# Minibinder variants against Stress-response A/B barrel domain-containing protein

Target sequence: MARIVHVVLFQFKSETPESERKELSQKMLRLKTSCIHPTLHRPYITSSVGGLDNSIEGSQDGFTHAFVVEFESQQDRDYYVRHDPAHKAFVSEAMPRLARAHIVDFVPGEL

Starting binder sequence: QSLNERFADDFRELVKRHESVSDFAKKFKGVDENGELSYAEILKKHSEVDTSGLSPDQQKFYDDLADLLDKFSF

Modelled complex:
């Protein structure tokens, strides 16, 4: 089964306080622990890293934060996107404080 | 405008495009504690609605709403 890399860019609304941005970003990272496989009953996110943009090119286009999440399979990624209750709760909490979210998924090495 | 507000706009437009099944579409109208359309509550209603015996037009709305919910997931 092919690994999936799920890349997420957040643009927080300018009105969202920095403390809330940090709190939500920490909750995004904690999904690695709180997202549990429905039949195997264990965490299925294999890697999650992310942080505040610190690029120097000036081409971030208003995005404030980036996250890179890894799954062992398309099936695990599909469950995360469509069904996982911890993920659904996080999305619901974050949406009022975001202006945009952009997502790109890929299989490493598929060009 | 927040991402939830963008979702709410798209949900209202989706319902408008499916006027022929407006009574069915209203079953999915989920709101938060302030009475505002909520991604979480609409997602919950989508998972709970009985899909047995849907007409073709009702099935189309149900499927289009699933696509919209996926569009705003991250």
């Amino acid at each position: 089964m092919a690994r999936i890399v799920h890349v997420v860019l957040f643009q927080f609304k300018s009105e969202t306080p920095e403390s809330e941005r940090k709190e939500l970003s920490q909750k995004m990272l904690r999904l690695k622990t709180s997202c549990i496989h429905p039949t195997l009953h264990r965490p299925y996110i294999t890697s999650s890293v992310g942080g505040l943009d610190n690029s120097i090119e000036g081409s971030q286009d208003g995005f404030t934060h980036a996250f890179v999440v890894e799954f062992e399979s398309q099936q695990d990624r599909d469950y995360y996107v469509r069904h996982d209750p911890a993920h659904k709760a996080f999305v619901s909490e974050a949406m009022p404080r975001l202006a945009r979210a952009h997502i790109v998924d890929f299989v490493p090495g598929e060009l | 405008q927040s991402l939830n507000e963008r979702f709410a706009d798209d949900f209202r437009e989706l319902v408008k495009r499916h006027e022929s099944v407006s009574d069915f579409a209203k079953k999915f109208k989920g709101v938060d504690e302030n009475g505002e359309l909520s991604y979480a509550e609409i997602l919950k209603k989508h998972s709970e609605v009985d899909t047995s015996g849907l007409s073709p037009d009702q099935q189309k709305f149900y499927d289009d709403l699933a696509d919209l919910l996926d569009k705003f997931s991250f």

All structures and binding effects described here came from computation rather than measurement.

## The binder's C-terminal end

The mutation p.Phe72Ile replaced a helix 4 residue that rested against target Met95. Predicted binding was essentially unchanged, and the starting sequence remained the working design. Isoleucine also reached Met95, suggesting that this contact did not require an aromatic ring.

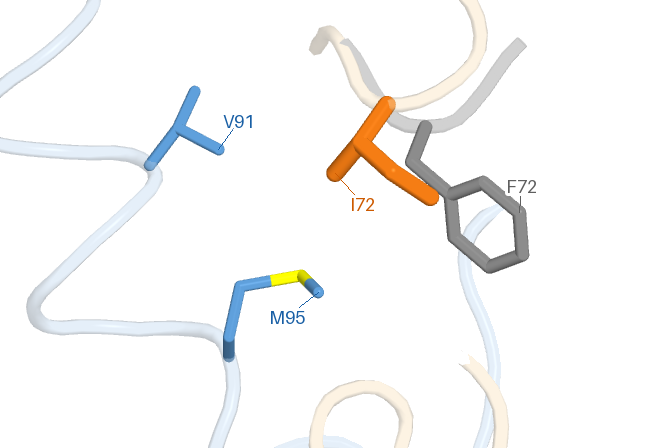
Binder p.Phe72Ile (old side chain gray, new orange) is shown with target Val91 and Met95 (blue). The close-ups each come from a single predicted structure, whose polar contacts are dashed; the description keeps to bonds found in a majority of the models.

In p.Phe74Glu, glutamate replaced the terminal phenylalanine, which lay among target Phe10, Phe90, Val91, Ala94, Met95, Leu98, Ala101 and Ile103 and made backbone hydrogen bonds to target His6 and Tyr80. The mutation was computed to be highly unfavorable. No reliable bound arrangement emerged, plausibly because this hydrophobic pocket could not accommodate a charged side chain.

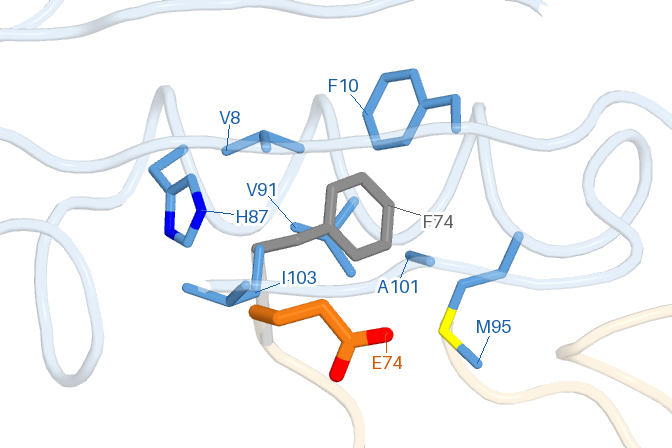
Binder p.Phe74Glu is shown with target residues including Phe10, Val91 and Ile103.

The design p.Phe74Arg exchanged the same pocket-filling ring for a long, positive side chain. It was predicted to bind far more weakly. Again the binder could not be placed with confidence, suggesting that neither charge suited the pocket.

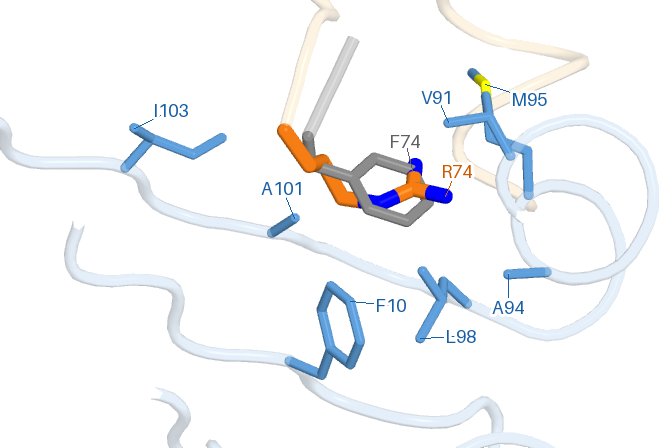
Binder p.Phe74Arg appears with target residues including Phe10, Leu98 and Ile103.

Next, p.Ser73Met removed a serine hydrogen-bonded to the backbone of target Val81. The predicted effect was neutral, and serine was retained. Methionine touched target Val81, His87, Lys88 and Val91, but lost hydrogen bonds, including that from binder Phe74 to target Tyr80, may have offset this packing.

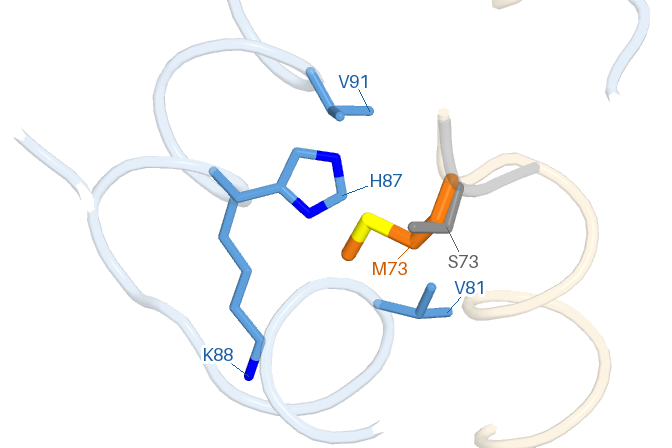
Binder p.Ser73Met is shown with target Val81, His87, Lys88 and Val91.

## The interface margins and beyond

The helix 1 mutation p.Phe7Asn replaced a ring that only grazed target Met95. The modelled interface was about as favorable as before, so the working design stayed the same. Asparagine settled against Met95, while binder Phe72 lost that contact and binder Phe74 lost its bond to target Tyr80, possibly an even trade.

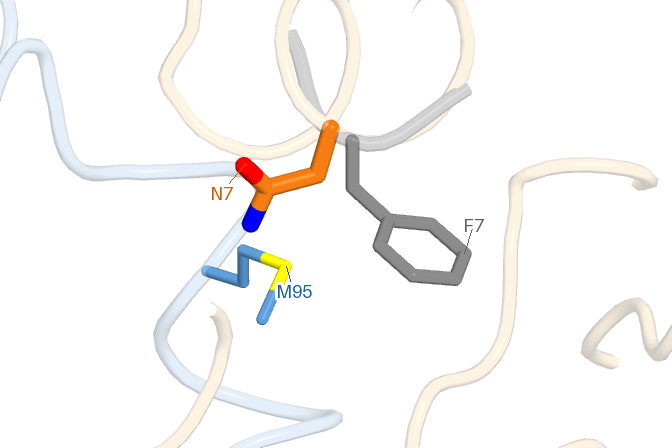
Binder p.Phe7Asn appears beside target Met95.

In helix 4, p.Tyr62His altered a residue with no persistent target contact. It was predicted to improve binding greatly and was carried forward. Histidine made no persistent contact either. Elsewhere, binder Asp70 gained packing against target Val81, binder Ser73 switched its hydrogen bond from Val81 to target His87, and binder Ser2 left target Pro96. The effect may have been indirect, as these shifts did not clearly explain its size.

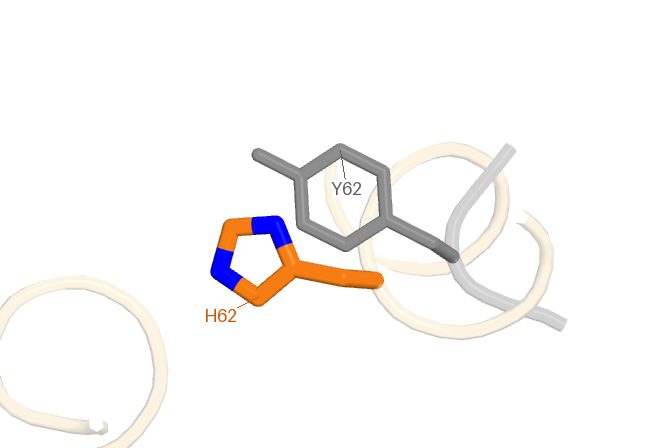
Binder p.Tyr62His is shown with no target residue near enough to draw.

The mutation p.Ser47Gln lengthened a helix 3 residue that also lacked a steady target partner. The predicted effect was positive, and Gln47 joined His62 in the working design. Glutamine only brushed target Lys88, and binder Ser73 lost its bond to target His87, so the contacts offered little explanation.

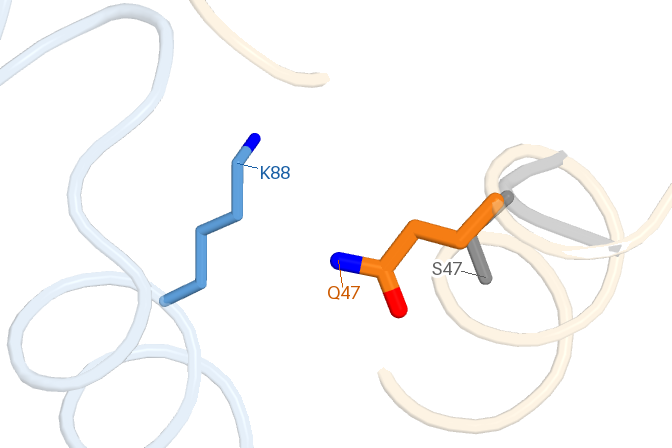
Binder p.Ser47Gln is shown with target Lys88.

## The N-terminal segment and helix 4

With p.Asn4Trp, a large aromatic residue replaced an asparagine that by then only skimmed target Met95. The modelled interface deteriorated sharply. Tryptophan contacted target Met95 and Pro96 and formed a backbone hydrogen bond with Met95. However, binder Leu3 lost its backbone bond to target Ala99 and its contact with target Arg100, suggesting that the added bulk displaced this segment.

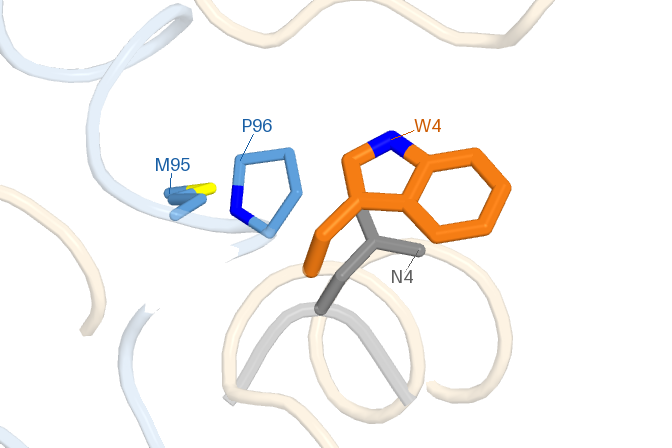
Binder p.Asn4Trp appears with target Met95 and Pro96.

The helix 4 mutation p.Asp70Phe removed an aspartate lying against target Val81 and Arg82. It was predicted to impair binding. Phenylalanine kept both contacts but offered no negative charge to complement Arg82, a likely cost. Hydrogen bonds from binder Leu3 to target Ala99 and binder Phe74 to target Tyr80 also disappeared.

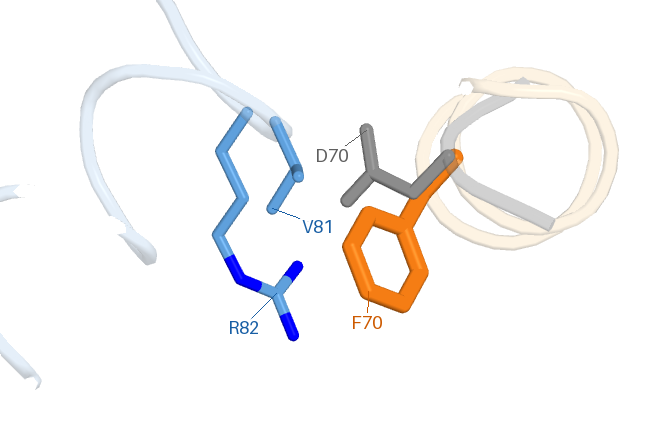
Binder p.Asp70Phe is shown with target Val81 and Arg82.

Removing that side chain from beside target Val81 and Arg82 altogether, through p.Asp70Gly, was computed to be unfavorable. Glycine scarcely reached Val81. The loss of packing and charge probably contributed, as may glycine's low helix propensity.

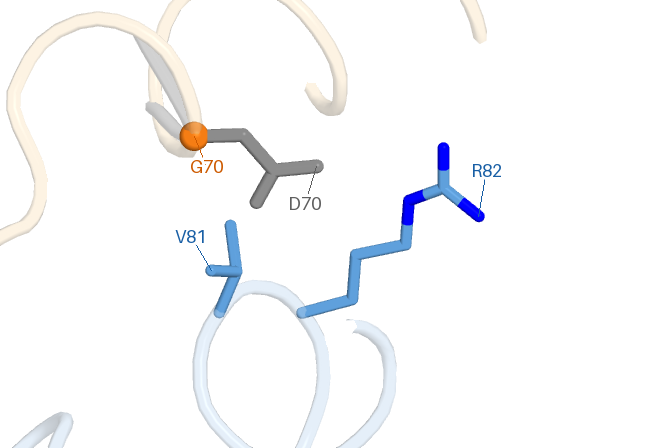
Binder p.Asp70Gly appears with target Val81 and Arg82.

In the N-terminal loop, p.Ser2Leu replaced a serine touching target Lys13. Predicted binding hardly changed, and the mutation was not kept. Leucine contacted target Lys13 and Ala99, but binder Leu3 lost its backbone bond to target Leu98, perhaps cancelling any gain.

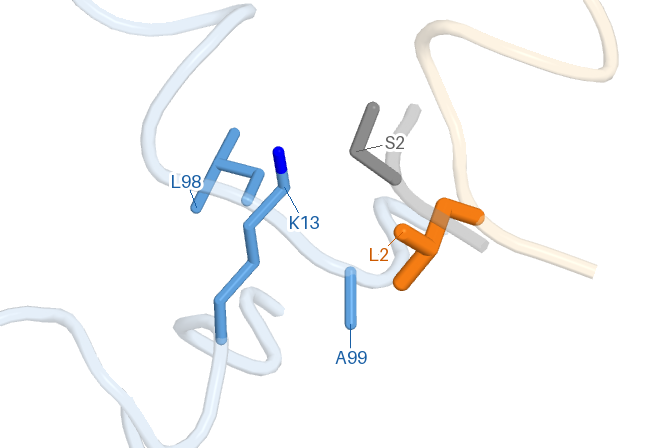
Binder p.Ser2Leu is shown with target Lys13, Leu98 and Ala99.

## The hydrophobic pocket and neighboring helices

The design p.Phe74Trp enlarged the ring seated in the target pocket around Phe10, Phe90 and Ile103. The predicted effect was strongly negative. Tryptophan preserved the pocket contacts and added packing against target Met95 and a backbone hydrogen bond to target His87. These additions did not explain the result, although the larger ring may have strained the fit.

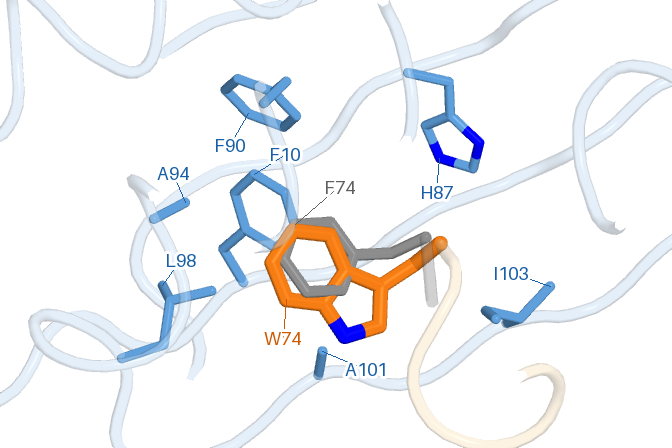
Binder p.Phe74Trp appears with target residues including Phe10, His87 and Phe90.

The mutation p.Asp70Lys reversed the charge facing target Val81 and Arg82. This design was predicted to bind much more weakly. Lysine kept both contacts but brought a positive charge close to Arg82. Repulsion would explain why it cost more than either uncharged replacement.

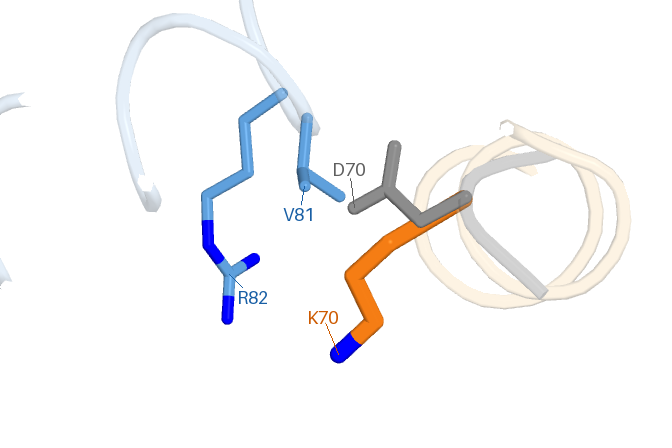
Binder p.Asp70Lys is shown with target Val81 and Arg82.

In helix 3, p.Ala40Leu enlarged a small residue resting on target Ser92. The modelled interface deteriorated markedly. Leucine touched target Lys88 and Ala89 and made a backbone hydrogen bond to Ser92. Bonds from binder Leu3 to target Ala99 and binder Phe74 to target His6 were lost, suggesting that the extra bulk shifted the whole binder.

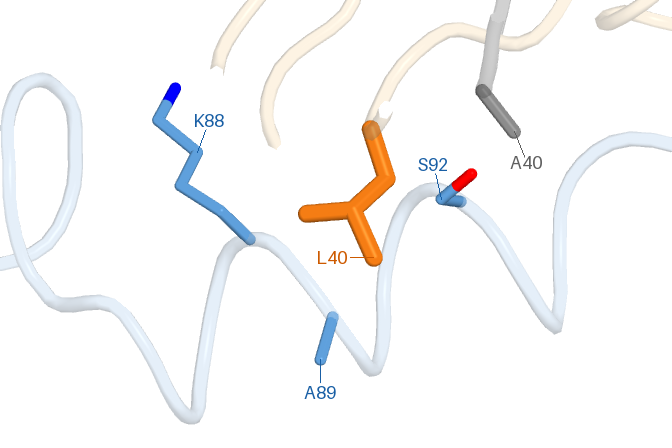
Binder p.Ala40Leu appears with target Lys88, Ala89 and Ser92.

With p.Phe74Val, a smaller hydrophobic residue replaced the ring in the target pocket. The mutation was computed to be unfavorable. Valine reached only target Phe10, Ala101 and Ile103 and lost both backbone hydrogen bonds. It probably underfilled the pocket, though at less cost than charge or excess size.

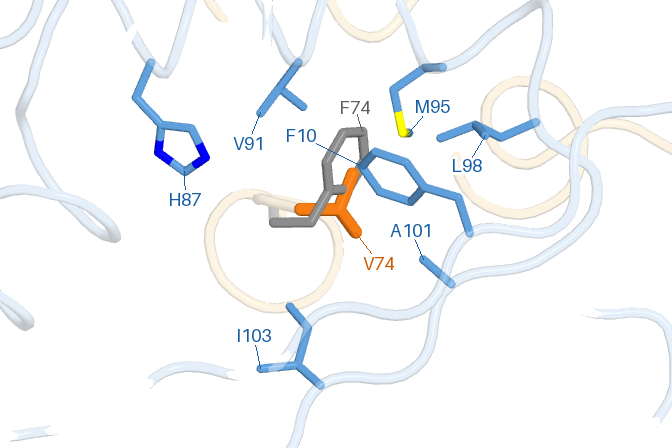
Binder p.Phe74Val is shown with target residues including Phe10, Ala101 and Ile103.

## Helix 1 beside target Met95

The mutation p.Asn4Glu introduced an acidic residue where asparagine lightly touched target Met95. This design was predicted to bind more tightly and became the working design. Glutamate packed against Met95, while binder Ser2 lost contact with target Lys13. Its longer, flexible side chain may have reached the methionine without disturbing binder Leu3.

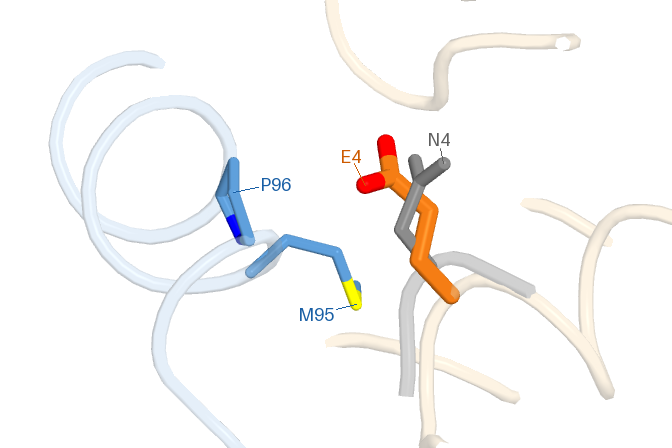
Binder p.Asn4Glu appears with target Met95 and Pro96.

Then p.Glu4Tyr replaced that Met95-contacting glutamate with an aromatic residue. It was predicted to impair binding severely. Like tryptophan, tyrosine contacted target Met95 and Pro96 and bonded to the Met95 backbone, while binder Leu3 lost its links to target Ala99 and Arg100. The repeated pattern supported displacement by a bulky ring as the cause.

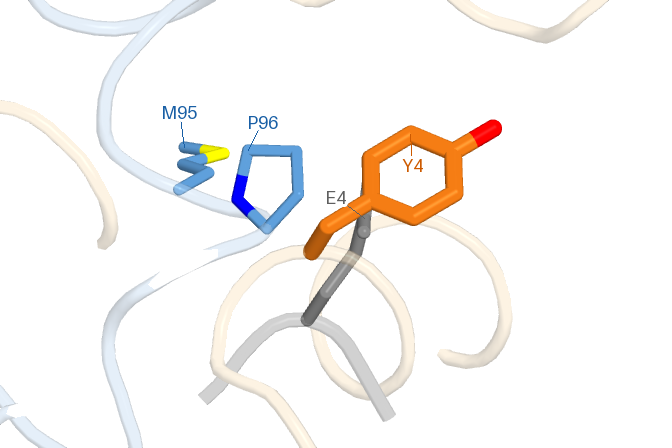
Binder p.Glu4Tyr is shown with target Met95 and Pro96.

## The pocket around target Ile103

The design p.Phe74Asp put a short acidic residue in place of the ring enclosed by target Phe10, Ile103 and their neighbors. The predicted effect was strongly negative. Aspartate touched only Ile103 and lost both backbone hydrogen bonds, consistent with a poor match in size and polarity.

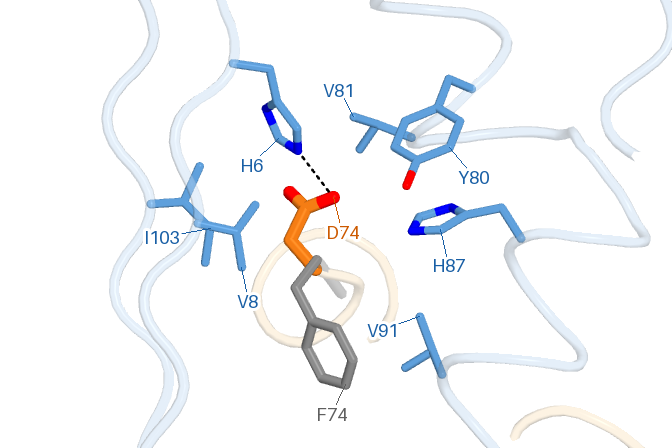
Binder p.Phe74Asp appears with target residues including His6, Tyr80 and Ile103.

## The interface as a whole

The best design combined p.Tyr62His, p.Ser47Gln and p.Asn4Glu. It had a confidently modelled interface and was predicted to bind far more tightly than the starting binder.

Final binder sequence: QSLEERFADDFRELVKRHESVSDFAKKFKGVDENGELSYAEILKKHQEVDTSGLSPDQQKFHDDLADLLDKFSF

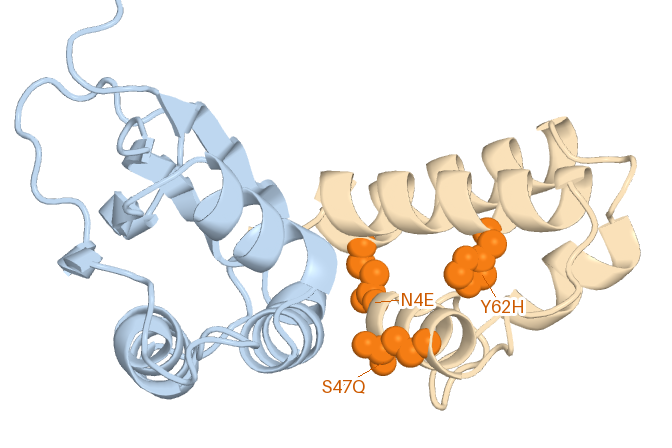
The final complex is shown with the target pale blue, the binder pale orange and side chains differing from the start as orange spheres.

The predictions favored phenylalanine at binder position 74, filling the hydrophobic pocket with its backbone bonded to target His6 and Tyr80. Charged, smaller and larger replacements were all disfavored. They also favored aspartate at position 70 beside target Arg82, alanine over leucine at position 40, and glutamate rather than a large ring at position 4. Histidine at 62 and glutamine at 47 were preferred despite little or no direct contact.

Binder Leu3 provided hydrophobic packing and backbone bonds to target Leu98 and Ala99, and binder Arg6 bonded to the Ala99 backbone. Binder Tyr39 lay against target Val91 and Met95, and binder Leu43 against target Lys88. These four positions were not varied, whereas positions 2, 7, 72 and 73 each tolerated the one substitution tried. Overall, the predictions favored preserving the fit at both ends of the binder while avoiding positive charge beside target Arg82 and bulk that added local contacts at the expense of others.